Designing a minibinder against the bacterial RNA-binding protein KhpA

Our target is KhpA: MADQVEDIVSLVESVVVPLIDYPDEFEIVGNETDGTLLVEMRVNPEDAGKVIGRQGRVIKAIRTLARAAASRANMHVEVELLD

Our starting binder, the first working design: SKSKKEYEEKLEKLAQKKIKRWEKIIDKLAKENDLDKEIKKVLILIFDDILRNQLSKALKKGVSKKKLKKRLEKIPGKFIKILKFIIENKNDDN

Co-folded model of the target and the binder:
Amino acid sequence: MADQVEDIVSLVESVVVPLIDYPDEFEIVGNETDGTLLVEMRVNPEDAGKVIGRQGRVIKAIRTLARAAASRANMHVEVELLD
Amino acid sequence: SKSKKEYEEKLEKLAQKKIKRWEKIIDKLAKENDLDKEIKKVLILIFDDILRNQLSKALKKGVSKKKLKKRLEKIPGKFIKILKFIIENKNDDN
């Protein structure tokens, strides 16, 4: 259970860090409750557009990968980029 | 300046070549492992955006072409490990 949460968080991190200019300001946490994993992240404001991408295509792609990994663990996942 | 423009054109050409190479690798891996078409599309999209961001960084910071090339070659290995985690039909258990 805990290893699977950490693996999903690591997946999201491995996608986001290469996309951004200020990786030292990147923050990510995962909290699991009742089979739902909430992954919340923050980036430098100048990097938010890179993580979201045009028409949200990048954050949607991140969510697609996270959901595939969470399905193996029988978890529902939500990925949110915080203000 | 003309030399800065020439440098930018060389990096764009390298980026396009790397994108095409990576699309072929992902396509081959998808066929060999029976990956979901949606996962394949997502991986291609992500690699393209990562590559373009790394090239933009190289232009801003003046990172050498050789150093950039080495960093870009390591990115696919990270995603291959993650792909094994996503795929339900596990070949590593054998």

Nothing here comes from an experiment: all structures and effects on binding are computed predictions.

1. The Ile50→Leu/Lys84→Asp mutant should bind the target far less avidly than the working design. Ile50, on the binder's second helix, rests against target Pro18 and Leu19, while Lys84, on its third helix, has no lasting contact. The variant cannot be placed reliably on KhpA. We might suspect the new shape at 50, but the charge reversal could also matter.

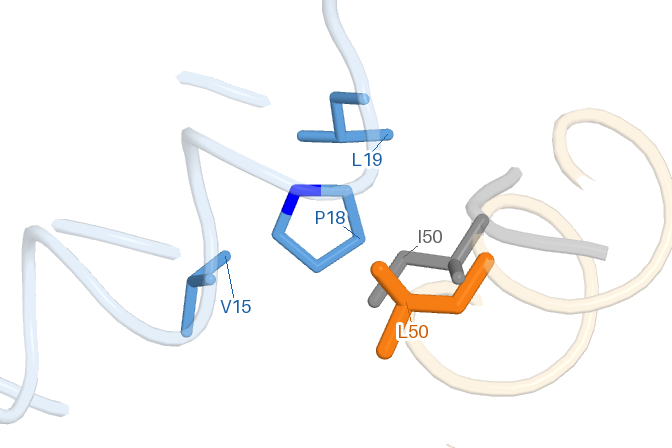
Ile50→Leu overlaid on the earlier pose near target Val15, Pro18 and Leu19, with the old side chain gray, the new one orange and target residues blue. Only one of the repeated predictions is pictured each time, with dashes for its possible hydrogen bonds; the description keeps to bonds found in a majority of the models.

2. Basically, Glu38→Arg/Leu43→His pushes predicted binding sharply downward. On helix 2, Glu38 lies against target Thr64 and Leu43 against target Leu65; afterward, no dependable binding arrangement emerges. Reversing a charge or bringing a polar ring up to a leucine could each be responsible.

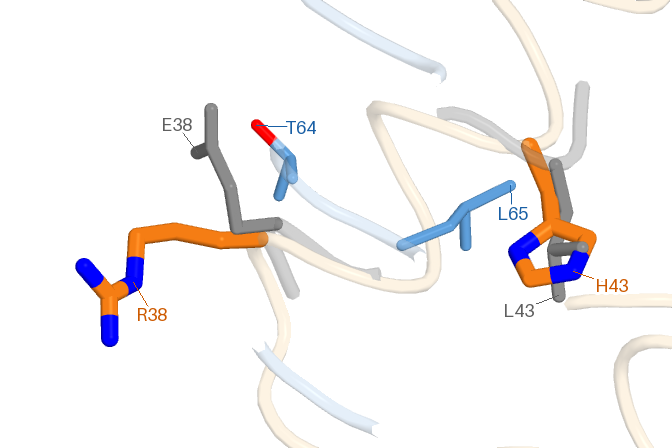
Glu38→Arg/Leu43→His beside target Thr64 and Leu65.

3. After Gln54→Phe/Glu88→Leu, the computed affinity is lower. Gln54, on helix 2, hydrogen-bonds to the backbone of target Pro18. Phenylalanine cannot make that bond and finds no steady partner. Position 88, on helix 3, only grazes target Arg72 either way, so the lost bond is the likelier cause.

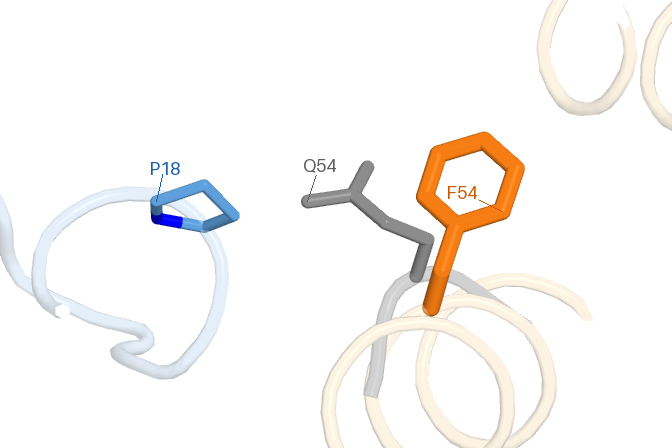
Gln54→Phe beside target Pro18.

4. In the Arg52→Leu variant, binding is predicted to be weaker than in the working design. This removes a positive charge from helix 2, but neither side chain consistently touches KhpA, so the contacts offer no explanation.

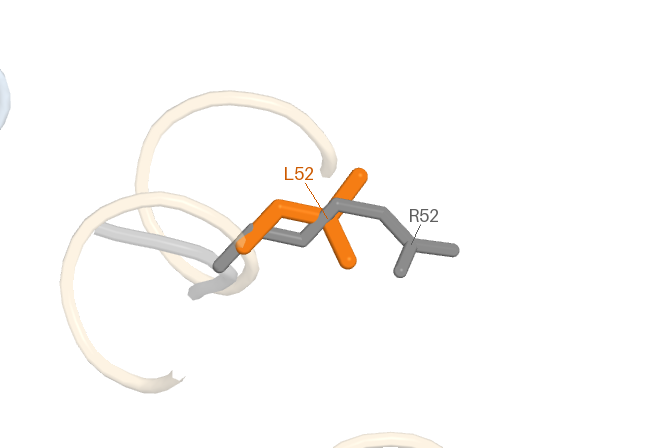
Arg52→Leu, with no target residue near enough to draw.

5. The model suggests that Leu43→Ala/Gln54→Thr/Lys57→Ile/Ile82→Val leaves affinity much lower than before. In the working design, Leu43 and Ile82 meet target Leu65 and Leu11, while Gln54 and Lys57 hydrogen-bond to the backbone of target Pro18 and Ile20. With all four shortened, the binder has no convincing placement, and we cannot single out a cause.

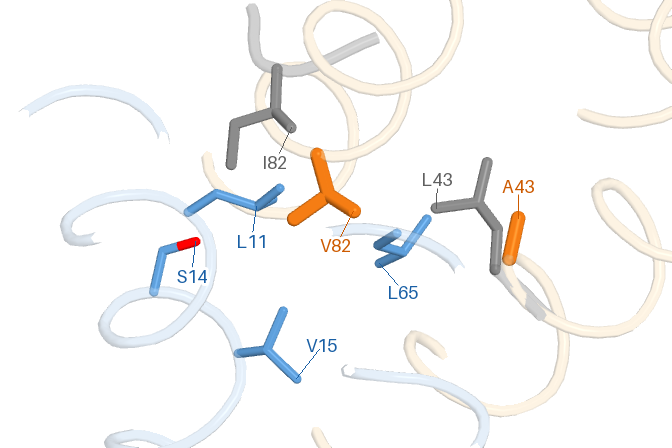
Ile82→Val and Leu43→Ala overlaid on the earlier pose, with target Leu11, Ser14, Val15 and Leu65.

6. Ile87→Val/Lys90→Ala seems to diminish predicted affinity greatly. Ile87, on helix 3, just brushes target Arg72, and Lys90, in the following loop, lies against it. You might expect relief from removing one of two neighboring positive charges, yet the variant's position becomes uncertain. Perhaps the lost packing matters more than the repulsion.

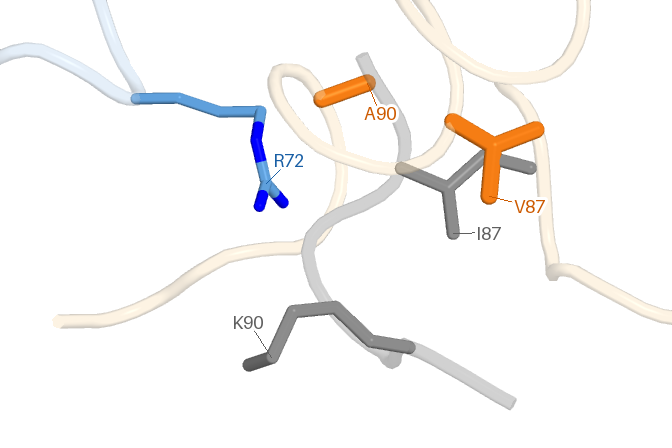
Ile87→Val/Lys90→Ala overlaid on the earlier pose beside target Arg72.

7. The Ile82→Phe mutant should bind less avidly than the working design. On helix 3, isoleucine touches target Leu11; the aromatic ring keeps that contact and also reaches target Asp7 and Ser10. Touching more residues need not help, possibly because these polar neighbors offer a hydrophobic ring little.

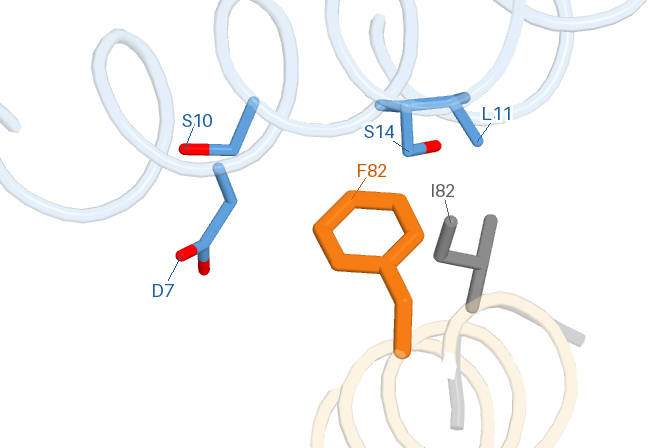
Ile82→Phe among target Asp7, Ser10, Leu11 and Ser14.

8. Basically, Asn53→Trp/Lys57→Leu/Phe85→Glu/Ile86→Tyr sends modelled binding steeply downward. Binder Asn53 and Lys57 originally hydrogen-bond to the target backbone from Pro18 to Ile20, Phe85 meets target Asp7, and Ile86 meets target Ala68 and Ala69. The variant yields no trustworthy complex. Lost hydrogen bonds, an acid facing an acid, and crowding are all plausible reasons.

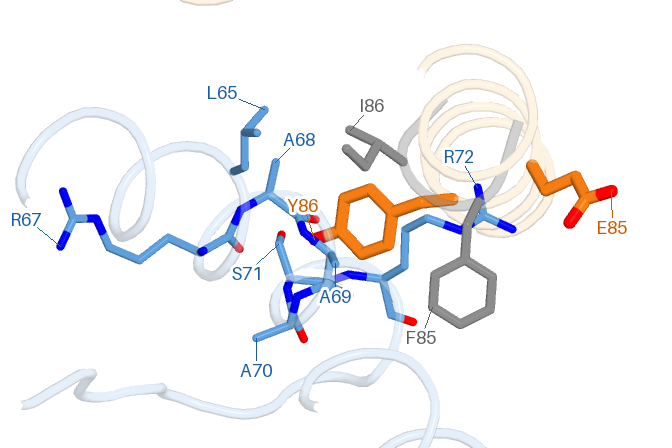
Ile86→Tyr and Phe85→Glu overlaid on the earlier pose, with target Leu65 and Arg67 through Arg72.

9. After Ile50→Phe, the expected affinity is far lower. A bulky ring replaces the branched side chain against target Pro18 and Leu19, and the binder no longer settles into a reliable position. Since the variant with leucine here also fares badly, this patch may need isoleucine's shape as well as its hydrophobicity. Our working design is still the starting sequence.

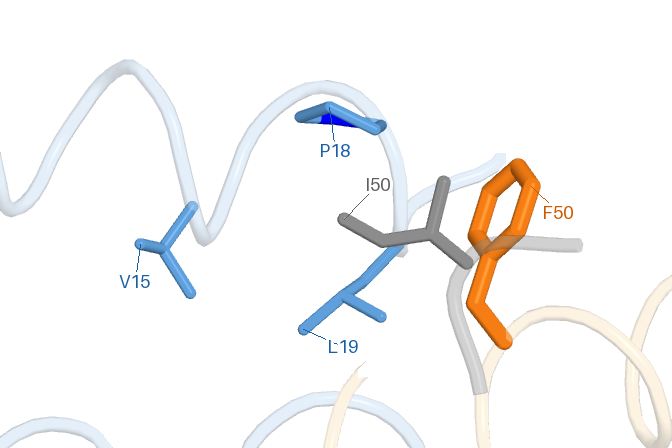
Ile50→Phe beside target Val15, Pro18 and Leu19.

10. In the Ile46→Leu/Leu59→Ile variant, the predicted bond with the target is stronger. Both positions lie on helix 2. Leu46 keeps isoleucine's contacts with target Val15, Ala61 and Leu65, position 59 stays off the interface, and binder Phe79 loses touch with target Val15. Leucine may fit this hydrophobic patch more comfortably, although neither substitution is tested alone. We carry both forward.

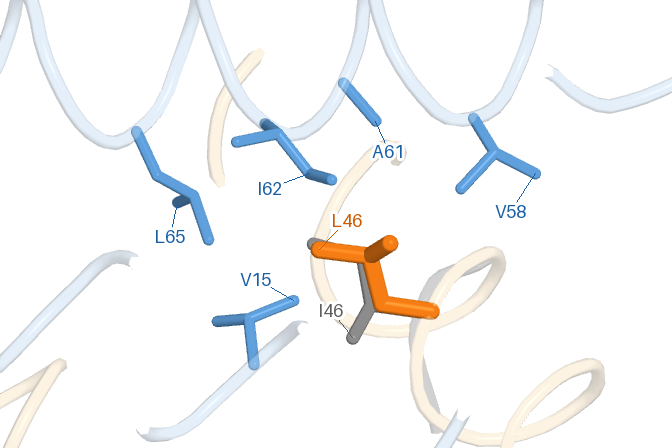
Ile46→Leu among target Val15, Val58, Ala61, Ile62 and Leu65.

11. The model suggests that Val42→Leu leaves affinity far lower than before. Val42, on helix 2, nestles against target Ala61, Thr64 and Leu65. Leucine loses the Leu65 contact, and binder Leu45 parts from target Val58, though binder Phe79 regains target Val15. The longer side chain probably disturbs how the helix sits.

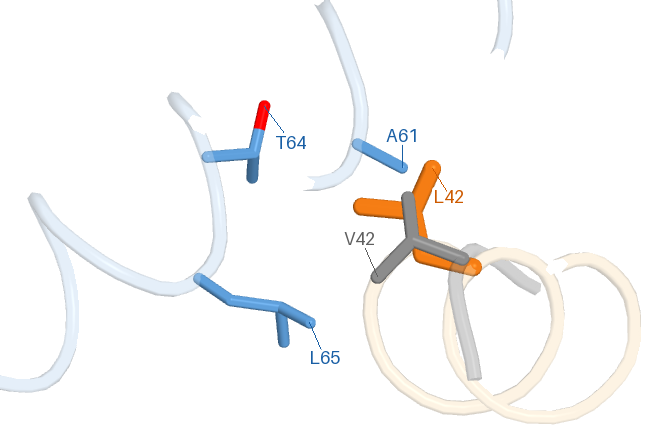
Val42→Leu against target Ala61, Thr64 and Leu65.

12. Gln54→Lys/Lys60→Phe seems to diminish computed affinity. Lys54 merely skims target Pro18, giving up glutamine's hydrogen bond, while position 60, also on helix 2, has no stable contact before or after. Binder Lys57 gains a salt bridge to target Asp21, apparently without compensating. As in variant 3, suspicion falls on the missing backbone bond.

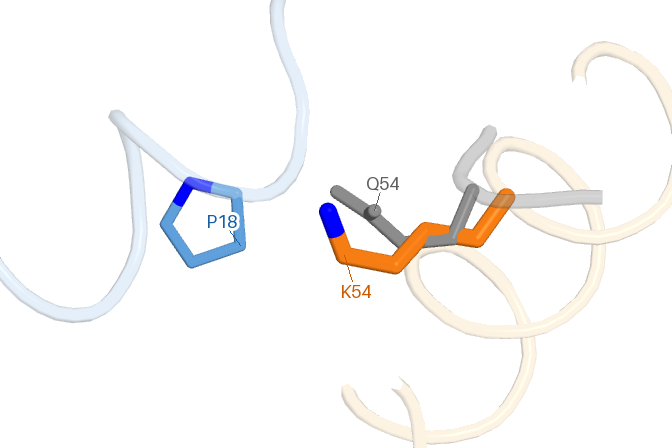
Gln54→Lys beside target Pro18.

13. The Ile82→Phe/Phe85→Met mutant should bind about as well as the working design does. On helix 3, position 82 still meets target Leu11, while Met85 keeps target Asp7 but gives up Leu11 and Ala69. Binder Phe79 picks up target Val15. Flexible methionine may make room for the ring that is unfavorable in variant 7, though the working design has also changed since then. We adopt neither substitution.

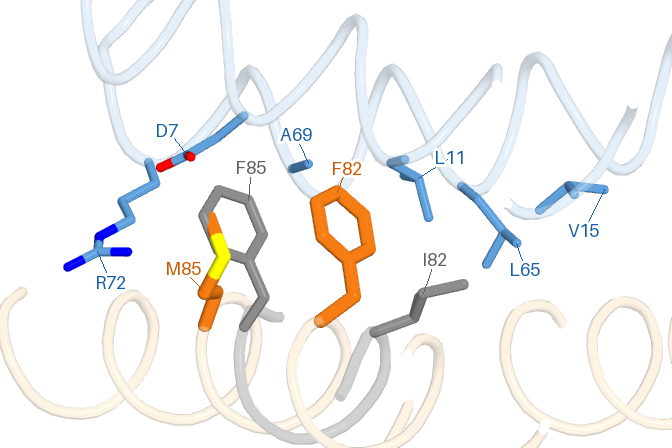
Ile82→Phe/Phe85→Met with target Asp7, Leu11, Val15, Leu65, Ala69 and Arg72.

14. Basically, Leu43→Ala pushes predicted binding upward. Alanine gives up this helix 2 position's contact with target Leu65, but binder Leu46 now reaches target Ile62 and binder Ile86 reaches target Ala69, while binder Leu45 loses target Val58. A smaller side chain may let its neighbors settle closer. So the setback in variant 5 probably reflects its other substitutions or its different background. We keep Ala43.

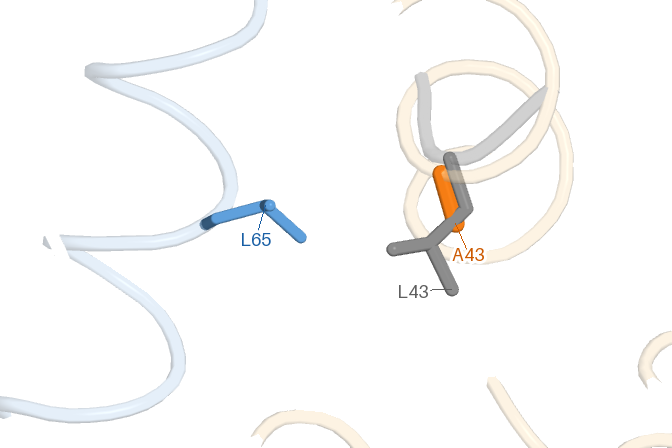
Leu43→Ala beside target Leu65.

15. After Ile39→Leu/Gly77→Lys/Ile86→Val/Asn91→Lys, the modelled affinity is higher. On helix 2, Leu39 adds target Leu65 to an existing contact with Ala68. On helix 3, position 77 remains outside the interface, and Val86 trades target Ala68 and Ala69 for Leu11. In the loop, where asparagine has no steady partner, Lys91 leans on target Ser71, forms a backbone hydrogen bond with it, and hydrogen-bonds to target Asn74. Elsewhere, binder Leu45, Gln54 and Ile82 gain packing, while Phe85 and Asn89 lose theirs against target Arg72. We cannot divide the credit, and all four substitutions go forward.

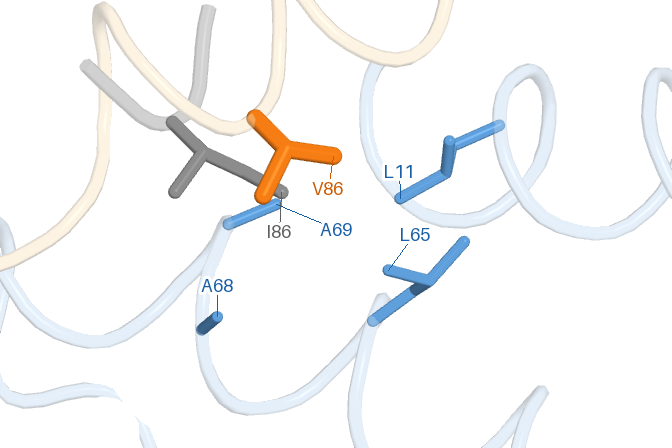
Ile86→Val with target Leu11, Leu65, Ala68 and Ala69.

16. In the Leu39→Glu variant, binding is expected to be much weaker than in the working design. Leucine covers target Leu65 and Ala68, whereas glutamate holds on to neither. Burying a carboxylate against nonpolar side chains is costly, which likely explains the loss. We keep Leu39.

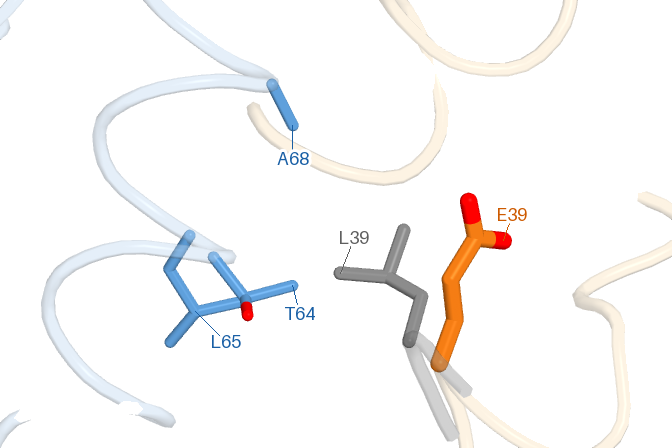
Leu39→Glu near target Thr64, Leu65 and Ala68.

The best design overall is variant 15, with a confidently modelled interface and predicted binding far stronger than at the start. It carries Ile39→Leu/Leu43→Ala/Ile46→Leu/Leu59→Ile/Gly77→Lys/Ile86→Val/Asn91→Lys.

Here is its sequence: SKSKKEYEEKLEKLAQKKIKRWEKIIDKLAKENDLDKELKKVAILLFDDILRNQLSKAIKKGVSKKKLKKRLEKIPKKFIKILKFVIENKKDDN

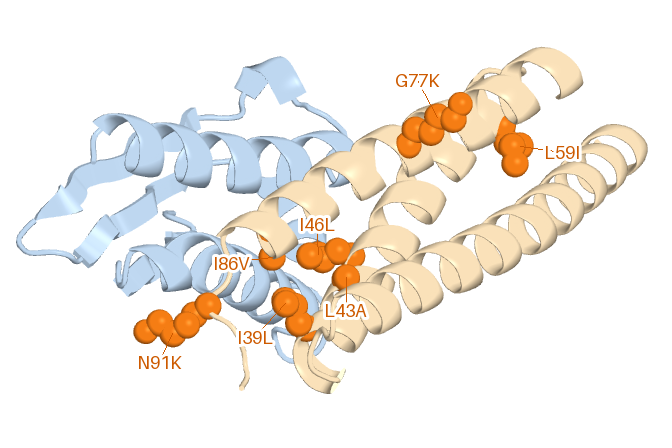
The final complex, with the target pale blue, the binder pale orange and side chains that differ from the start as orange spheres.

So what does KhpA want from a binder? The predictions favor closely fitted aliphatic side chains along helix 2: Leu39, Val42 and Leu46 around target Leu65, Leu45 against target Arg57 and Val58, and Ile50 against target Val15, Pro18 and Leu19, with a small alanine at 43. Further along, they favor hydrogen-bond donors, Asn53, Gln54 and Lys57, facing the target backbone from Pro18 to Ile20. On helix 3, hydrophobic Ile82, Phe85 and Val86 gather around target Leu11, and binder residues 88 to 91 add hydrogen bonds to target Ser71, Arg72 and Asn74.

The predictions argue against an acid at binder position 39, extra bulk at 42 or 50, phenylalanine introduced alone at 82, and leucine in place of Arg52. Less certainly, they argue against giving up Gln54's hydrogen bond. On this surface, fit appears to count for more than size.